Q: What is the target, and where is its site?

A: It is 4a-hydroxytetrahydrobiopterin dehydratase from Pseudomonadota. The site spans a helical face, a neighbouring strand and nearby loops. All structures and outcomes here are computed predictions, and none is an experimental measurement.

Q: The target sequence is MNDDFQGWERRDKPPTLFRRFAFAQYAQTRAFLDALSALSEEIQRHPQNINFGTTYVNITIGAVDDTALSAEDEQFAGRIAALAERGE

The starting antibody Fv is VH: EVQLEQSGAELMKPGASVKISCKATGYDITKYFMEWIKQRPGHSLEWIGEIFLRFGHIYYNEKVKGKVTFTADASSNTAYMQLSSLTSEDSAVYYCARSYDGFEYWGQGTTLTVSS VL: DIELTQSPATLSVTPGDSVSLSCRASQSVSKYLHWYQQKSHESPRLLIKYASTLESGIPSRFSGSGSGTDFTLSINSVETEDFGVYFCQQALYPPLTFGGGTKLDIK

In silico complex, binder last:
Amino acid sequence: MNDDFQGWERRDKPPTLFRRFAFAQYAQTRAFLDALSALSEEIQRHPQNINFGTTYVNITIGAVDDTALSAEDEQFAGRIAALAERGE
Amino acid sequence: EVQLEQSGAELMKPGASVKISCKATGYDITKYFMEWIKQRPGHSLEWIGEIFLRFGHIYYNEKVKGKVTFTADASSNTAYMQLSSLTSEDSAVYYCARSYDGFEYWGQGTTLTVSS
Amino acid sequence: DIELTQSPATLSVTPGDSVSLSCRASQSVSKYLHWYQQKSHESPRLLIKYASTLESGIPSRFSGSGSGTDFTLSINSVETEDFGVYFCQQALYPPLTFGGGTKLDIK
């Protein structure tokens, strides 16, 4: 069993959570990105890195330095995953 | 309350470059996709591409790759589209638009005329 | 590229008439189709999103239907302010594309 956090890959150098989200079409990818932007504004947190194409979004959560993952980082990761499950 | 104000009409010679601006008021341009659209007389609307400043996203229609460059300045809340190596085929009205569920707010358009 | 074909090219009607405008996609776009109105010397205006959802502030005499490849914009009892050009636009897959437009003229 992978020691990932709720579908996120846990990384150590630096401590981060990584997840790739895949979508059937650009329209779903776009809806997810719009919802992610709205969520980020609501909670005043932003992914450390985001990379996306027409059918995927790669997200990294955490600091760029050795700062440990916080409970807020894990809550953010959980809320992002929920956006993808709702198909928004 | 949301408004997109574009720069004025341009008359350009072939081979030159032009930069069209799109200033937003009533919202923060870094939080939404900005679309760019071309409309030539007697032709349909043509999607040029999009920028999402917050995530560093830029996507160009393949037909305009190498001709168009999108930039934006968060401090002035202004998006830009640069067209290079102008030809008469670039003569058109150009629009910026904010999109969320469709292209919900449009600029007034910028007329570009390229005369040989 | 997904091609959108609008018909008819021009439709002449009297205020009070009800009309339907057609948009056909070269391949399925599911419900990811939007409708815009453009009046003379104006920017386009979003009317219908996702085939059938009315944009805020648009009169209820406008409605949209369809999914997949065949879509219809309907105007029940056309008013004089409705004359102009109507465009459909697919948002399923880039490049995002528009139909050629249908001009709604006064008879």

How do they meet?

A: H: and L: mark the antibody's heavy and light chains, each numbered sequentially, and unprefixed residues are the target's. The heavy chain faces the helix from Arg30 to Glu41 and reaches Ile50 and Phe52 on the strand. The light chain mainly covers Gln25 to Gln28. Each design edits the incumbent, the best design so far.

Q: What does L:Leu96→Trp do?

A: Predicted binding is much weaker. The leucine in CDR-L3 rests against Tyr26, whereas the tryptophan design has no reliable pose. The far larger indole may crowd this spot.

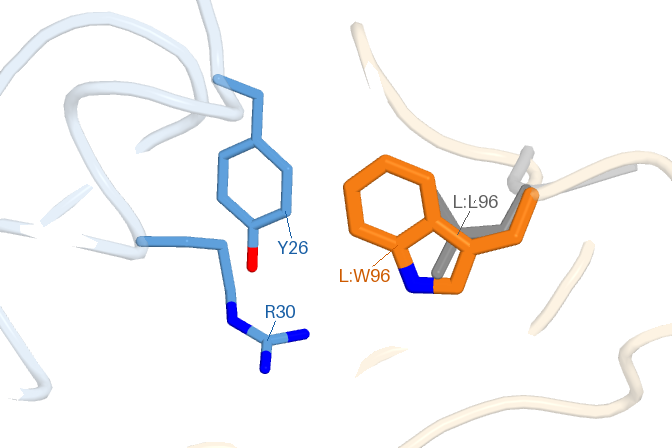
L:Leu96→Trp near Tyr26 and Arg30, with the old side chain gray, the new one orange and target residues blue. Each close-up shows one of several predicted models, with close polar atoms joined by dashes; the text counts only contacts that most of the models share.

Q: What about L:Tyr32→Ile, in CDR-L1?

A: It is predicted to weaken binding. Tyrosine lies against Ala27 and hydrogen-bonds to Gln28. Isoleucine has neither its reach nor its hydroxyl, a plausible cause, though the new arrangement is too uncertain to inspect.

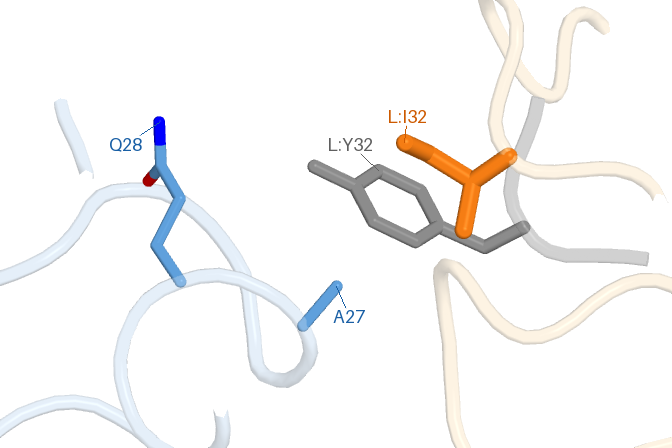
L:Tyr32→Ile beside Ala27 and Gln28.

Q: How does H:Glu50→Val + L:Leu92→Glu fare?

A: The modelled interaction gets weaker, and the pose is unresolved. H:Glu50, in CDR-H2, hydrogen-bonds to Tyr26 and forms a salt bridge with Arg30; valine can do neither. L:Leu92, in CDR-L3, touches Gln25 and makes a backbone hydrogen bond with Ala27. Glutamate could keep that bond but puts charge on a packing surface. Either edit could be responsible.

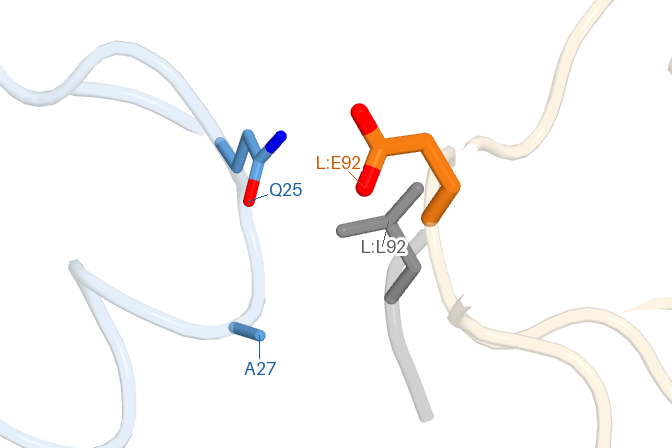
L:Leu92→Glu with Gln25 and Ala27.

Q: And L:Tyr32→Phe?

A: Predicted binding is weaker, with no dependable pose. Phenylalanine keeps the ring that meets Ala27 and removes only the hydroxyl. Taken with the isoleucine result, this suggests that the hydrogen bond to Gln28 matters and a hydrophobic side chain is not enough.

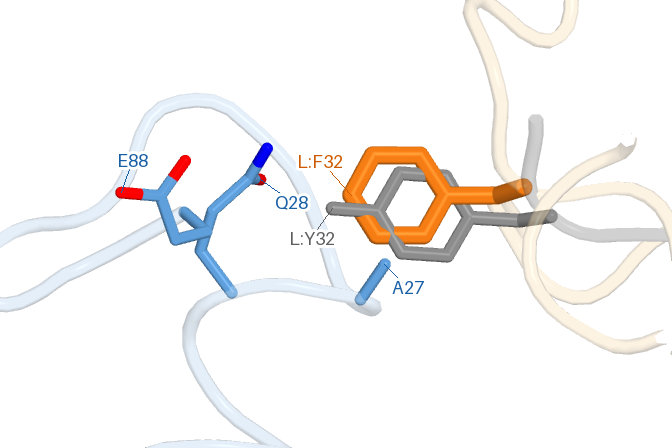
L:Tyr32→Phe near Ala27, Gln28 and Glu88.

Q: What comes of H:Glu50→Asp + H:Arg54→Ser?

A: The pair is predicted to weaken binding, and the antibody's placement becomes uncertain. Aspartate keeps the charge but may fall short of Tyr26 and Arg30. H:Arg54, also in CDR-H2, hydrogen-bonds to the side chain and backbone of Ser37 and leans on His46, a span serine is unlikely to cover. The two effects cannot be separated.

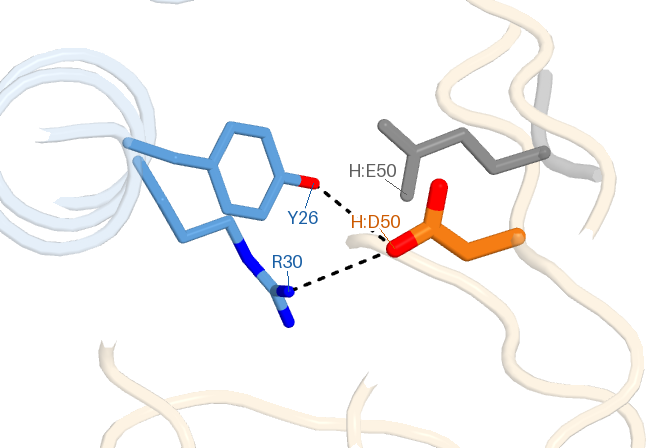
H:Glu50→Asp with Tyr26 and Arg30.

Q: What happens with L:Ala91→Ser?

A: Predicted binding is stronger, and this becomes the incumbent. In CDR-L3, alanine only grazes Tyr26 and Ala27, and serine grazes just Ala27. Elsewhere H:Phe33 gains contact with Asp34, while H:Ser99 loses its backbone hydrogen bond to Arg30, L:Pro94 leaves Thr54 and L:Leu96 leaves Tyr26. These contacts do not explain the gain.

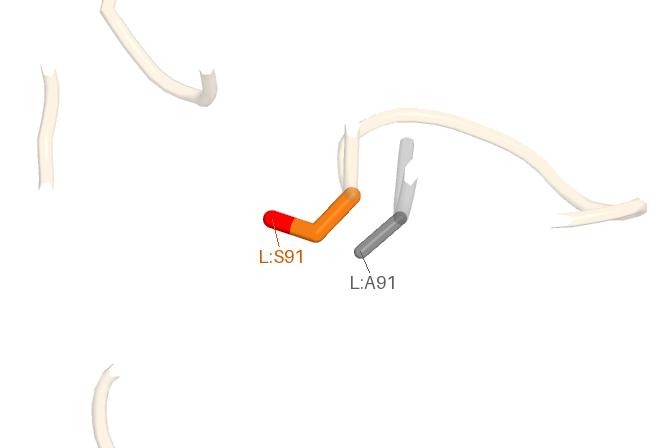
L:Ala91→Ser, with no target residue near enough to be drawn.

Q: How about L:Pro94→Leu?

A: The modelled interaction gets stronger, so the leucine is carried forward. Both residues sit against Tyr26. Now L:Leu92 adds a backbone hydrogen bond with Tyr26, L:Tyr93 meets Gln25, and H:Ser99 recovers its backbone bond to Arg30. Removing proline's constraint may let CDR-L3 settle more closely along the target.

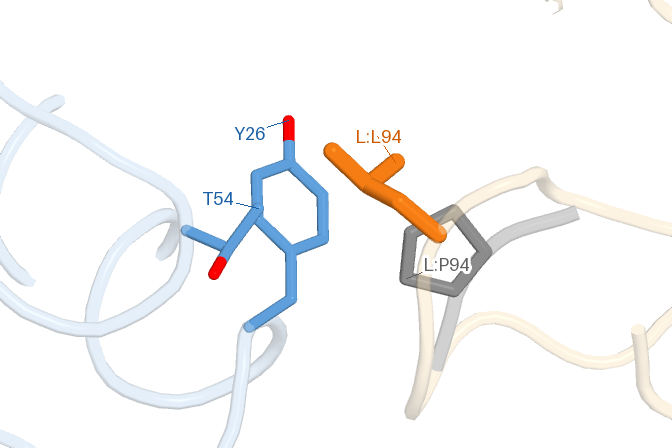
L:Pro94→Leu beside Tyr26 and Thr54.

Q: What follows from H:Phe33→Trp + H:His57→Val?

A: Predicted binding is much stronger, and both edits join the incumbent. In CDR-H1, tryptophan keeps phenylalanine's contacts with Arg30 and Leu33 and adds a hydrogen bond to Asp34, which its indole NH can donate. In CDR-H2, valine keeps histidine's contact with Phe52 and also meets Leu33, suiting that nonpolar patch.

H:Glu50 now nestles against Tyr26, and H:Tyr59 against Tyr26 and Phe52. H:Lys31 loses its backbone bond to Ser37 and its packing against Glu41, and H:Phe55 leaves Leu33. Neither edit appears alone, so the credit belongs to the pair.

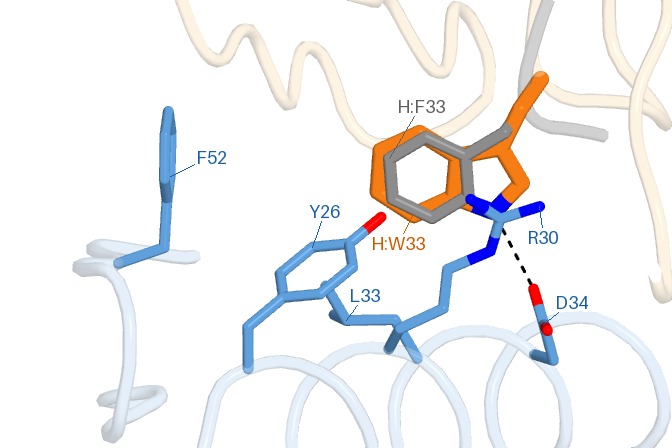
H:Phe33→Trp among Tyr26, Arg30, Leu33, Asp34 and Phe52.

Q: What does H:Phe55→Leu do?

A: Predicted binding is essentially unchanged, so the incumbent stays. This CDR-H2 phenylalanine touches Leu36, Ser37 and Ile50; leucine trades Leu36 for Leu33 and keeps the others. H:Arg54 gains packing against Glu41, while H:Glu50 loses its packing against Tyr26. The patch seems to accept either hydrophobic side chain.

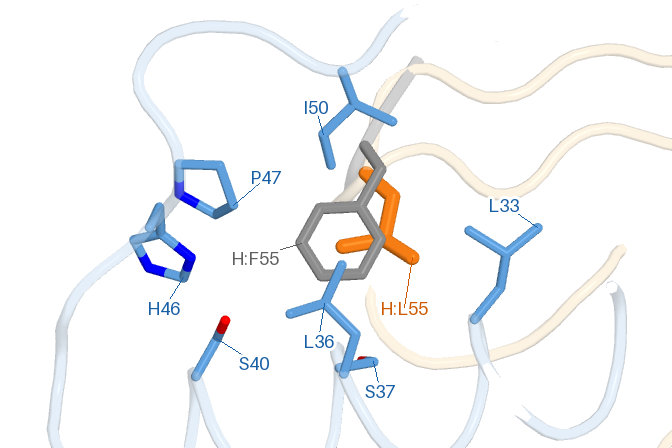
H:Phe55→Leu with nearby residues including Leu33, Leu36, Ser37 and Ile50.

Q: And H:Phe55→Pro + H:Ser99→Pro?

A: The modelled interaction gets far weaker, with no trustworthy pose. Proline offers little of phenylalanine's reach toward Leu36 and Ile50, and in CDR-H3 it lacks the serine hydroxyl that bonds to Arg30. Either proline could also distort its loop, so the cause remains open.

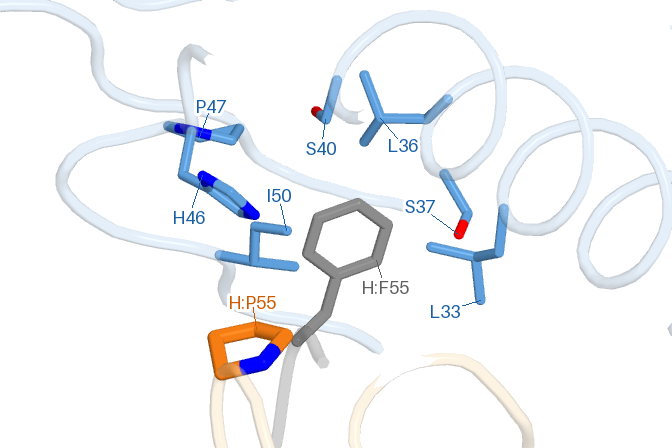
H:Phe55→Pro overlaid on the incumbent's pose, near Leu33, Leu36, Ser37 and Ile50.

Q: What about H:Phe55→Leu + L:Ser30→Gly?

A: Predicted binding stays about level, and neither edit is kept. Leucine again meets Leu33, Ser37 and Ile50, and H:Arg54 again leans on Glu41. Neither serine nor glycine at this CDR-L1 position contacts the target consistently, which fits a result resembling the leucine edit alone.

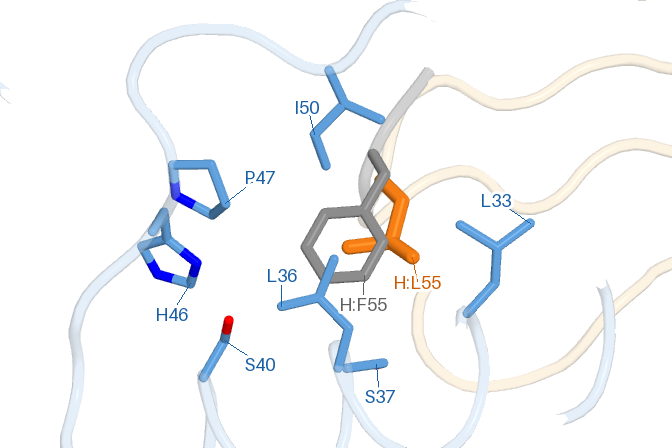
H:Phe55→Leu near Leu33, Leu36, Ser37 and Ile50.

Q: How does H:Tyr100→Lys fare?

A: The modelled interaction hardly changes, and tyrosine stays. In the incumbent, this CDR-H3 residue hydrogen-bonds to Arg30 through its backbone, and lysine does the same. That probably explains why so different a side chain is tolerated. The new positive charge forms no salt bridge with nearby Asp34.

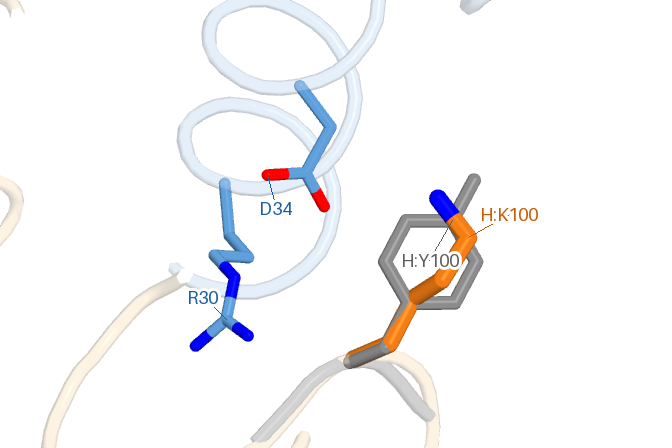
H:Tyr100→Lys beside Arg30 and Asp34.

Q: What happens with H:Phe52→Leu?

A: Predicted binding is about the same, leaving the incumbent in place. The antibody's phenylalanine, in CDR-H2, rests on Ser37, while leucine only brushes Leu33 and Ser37. H:Arg54 picks up packing against Glu41. Close contact from the ring appears dispensable, at least when leucine replaces it.

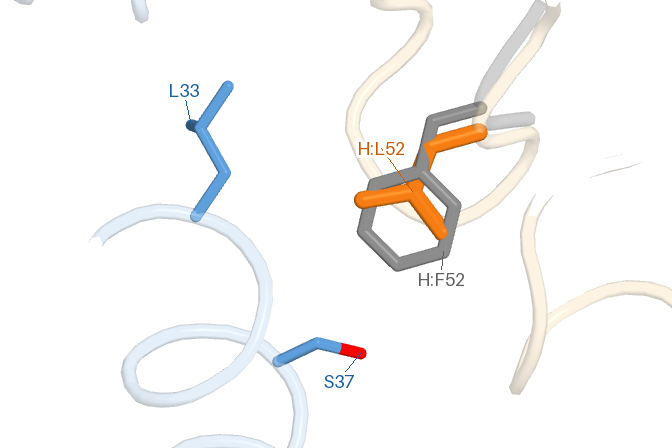
H:Phe52→Leu with Leu33 and Ser37.

Q: What comes of H:Phe52→Ser + L:Tyr32→Arg?

A: Together they are predicted to weaken binding greatly. Serine has no lasting target contact. Arginine still meets Ala27 and reaches Glu88, but loses the hydrogen bond to Gln28. Other hydrogen bonds also go: H:Arg54 to the Ser37 backbone, and those from the backbones of H:Tyr100 to Arg30 and L:Leu92 to Tyr26. H:Lys31 regains packing against Glu41. The loss fits the earlier L:Tyr32 results, but the serine may contribute too.

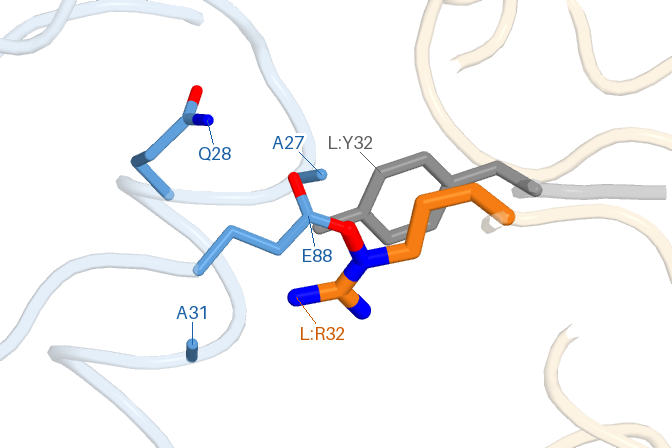
L:Tyr32→Arg among Ala27, Gln28, Ala31 and Glu88.

Q: And H:Tyr59→Ser?

A: Predicted binding is weaker. This CDR-H2 tyrosine lies against Tyr26, Phe52 and Gly53 and hydrogen-bonds to the Gly53 backbone. Serine merely skims Phe52, while H:Glu50 loses its packing against Tyr26 and H:Val57 leaves Leu33. The ring probably both fills this space and carries the hydroxyl to the strand.

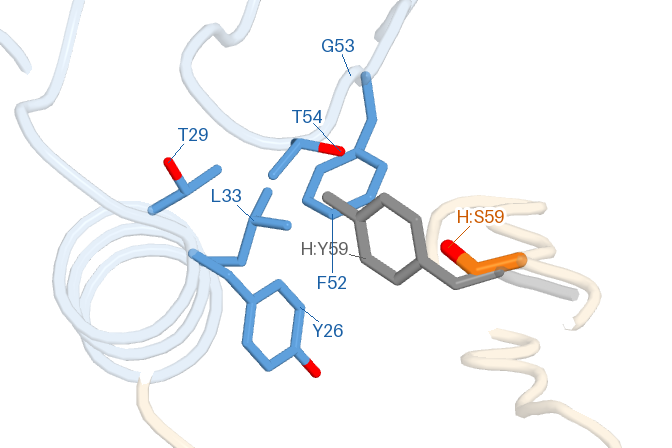
H:Tyr59→Ser near Tyr26, Leu33, Phe52 and Gly53.

Q: Which design is best overall?

A: It carries H:Phe33→Trp + H:His57→Val + L:Ala91→Ser + L:Pro94→Leu. Its predicted binding is much stronger than the starting design's, and its interface is modelled with confidence.

Its sequence is VH: EVQLEQSGAELMKPGASVKISCKATGYDITKYWMEWIKQRPGHSLEWIGEIFLRFGVIYYNEKVKGKVTFTADASSNTAYMQLSSLTSEDSAVYYCARSYDGFEYWGQGTTLTVSS VL: DIELTQSPATLSVTPGDSVSLSCRASQSVSKYLHWYQQKSHESPRLLIKYASTLESGIPSRFSGSGSGTDFTLSINSVETEDFGVYFCQQSLYLPLTFGGGTKLDIK

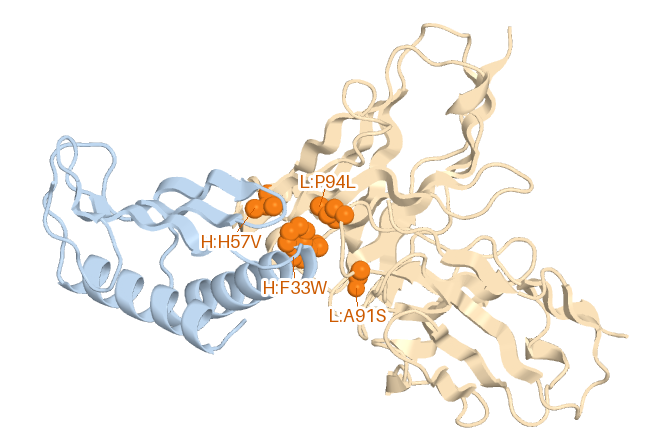
The whole final complex, with the target pale blue, the antibody pale orange and side chains that differ from the start as orange spheres.

Q: What does this target want from a binder?

A: The predictions favor polar anchors along the helix, flanked by hydrophobic packing. Arg30 takes salt bridges from H:Glu35 and H:Glu50 and hydrogen bonds from H:Ser99 and the H:Tyr100 backbone. H:Arg54 holds Ser37 and, with H:Lys31, pairs with Glu41. These roles rest mainly on modelled contacts, since H:Glu50, H:Arg54 and H:Ser99 change only in paired edits, and H:Glu35 and H:Lys31 never do.

The clearest preferences are for tyrosines at L:32, bonding to Gln28, and H:59, bridging Tyr26 and the strand. Tryptophan at H:33 with valine at H:57 is favored around Leu33, Asp34 and Phe52. CDR-L3 does well with serine at L:91, leucine at L:94 and the L:92 backbone bonded to Tyr26 and Ala27. Phenylalanine or leucine serves at H:52 or H:55, and H:100 tolerates lysine.

The predictions argue against replacing either key tyrosine, placing tryptophan at L:96, shortening H:Glu50 and H:Arg54 together, or putting prolines at both H:55 and H:99.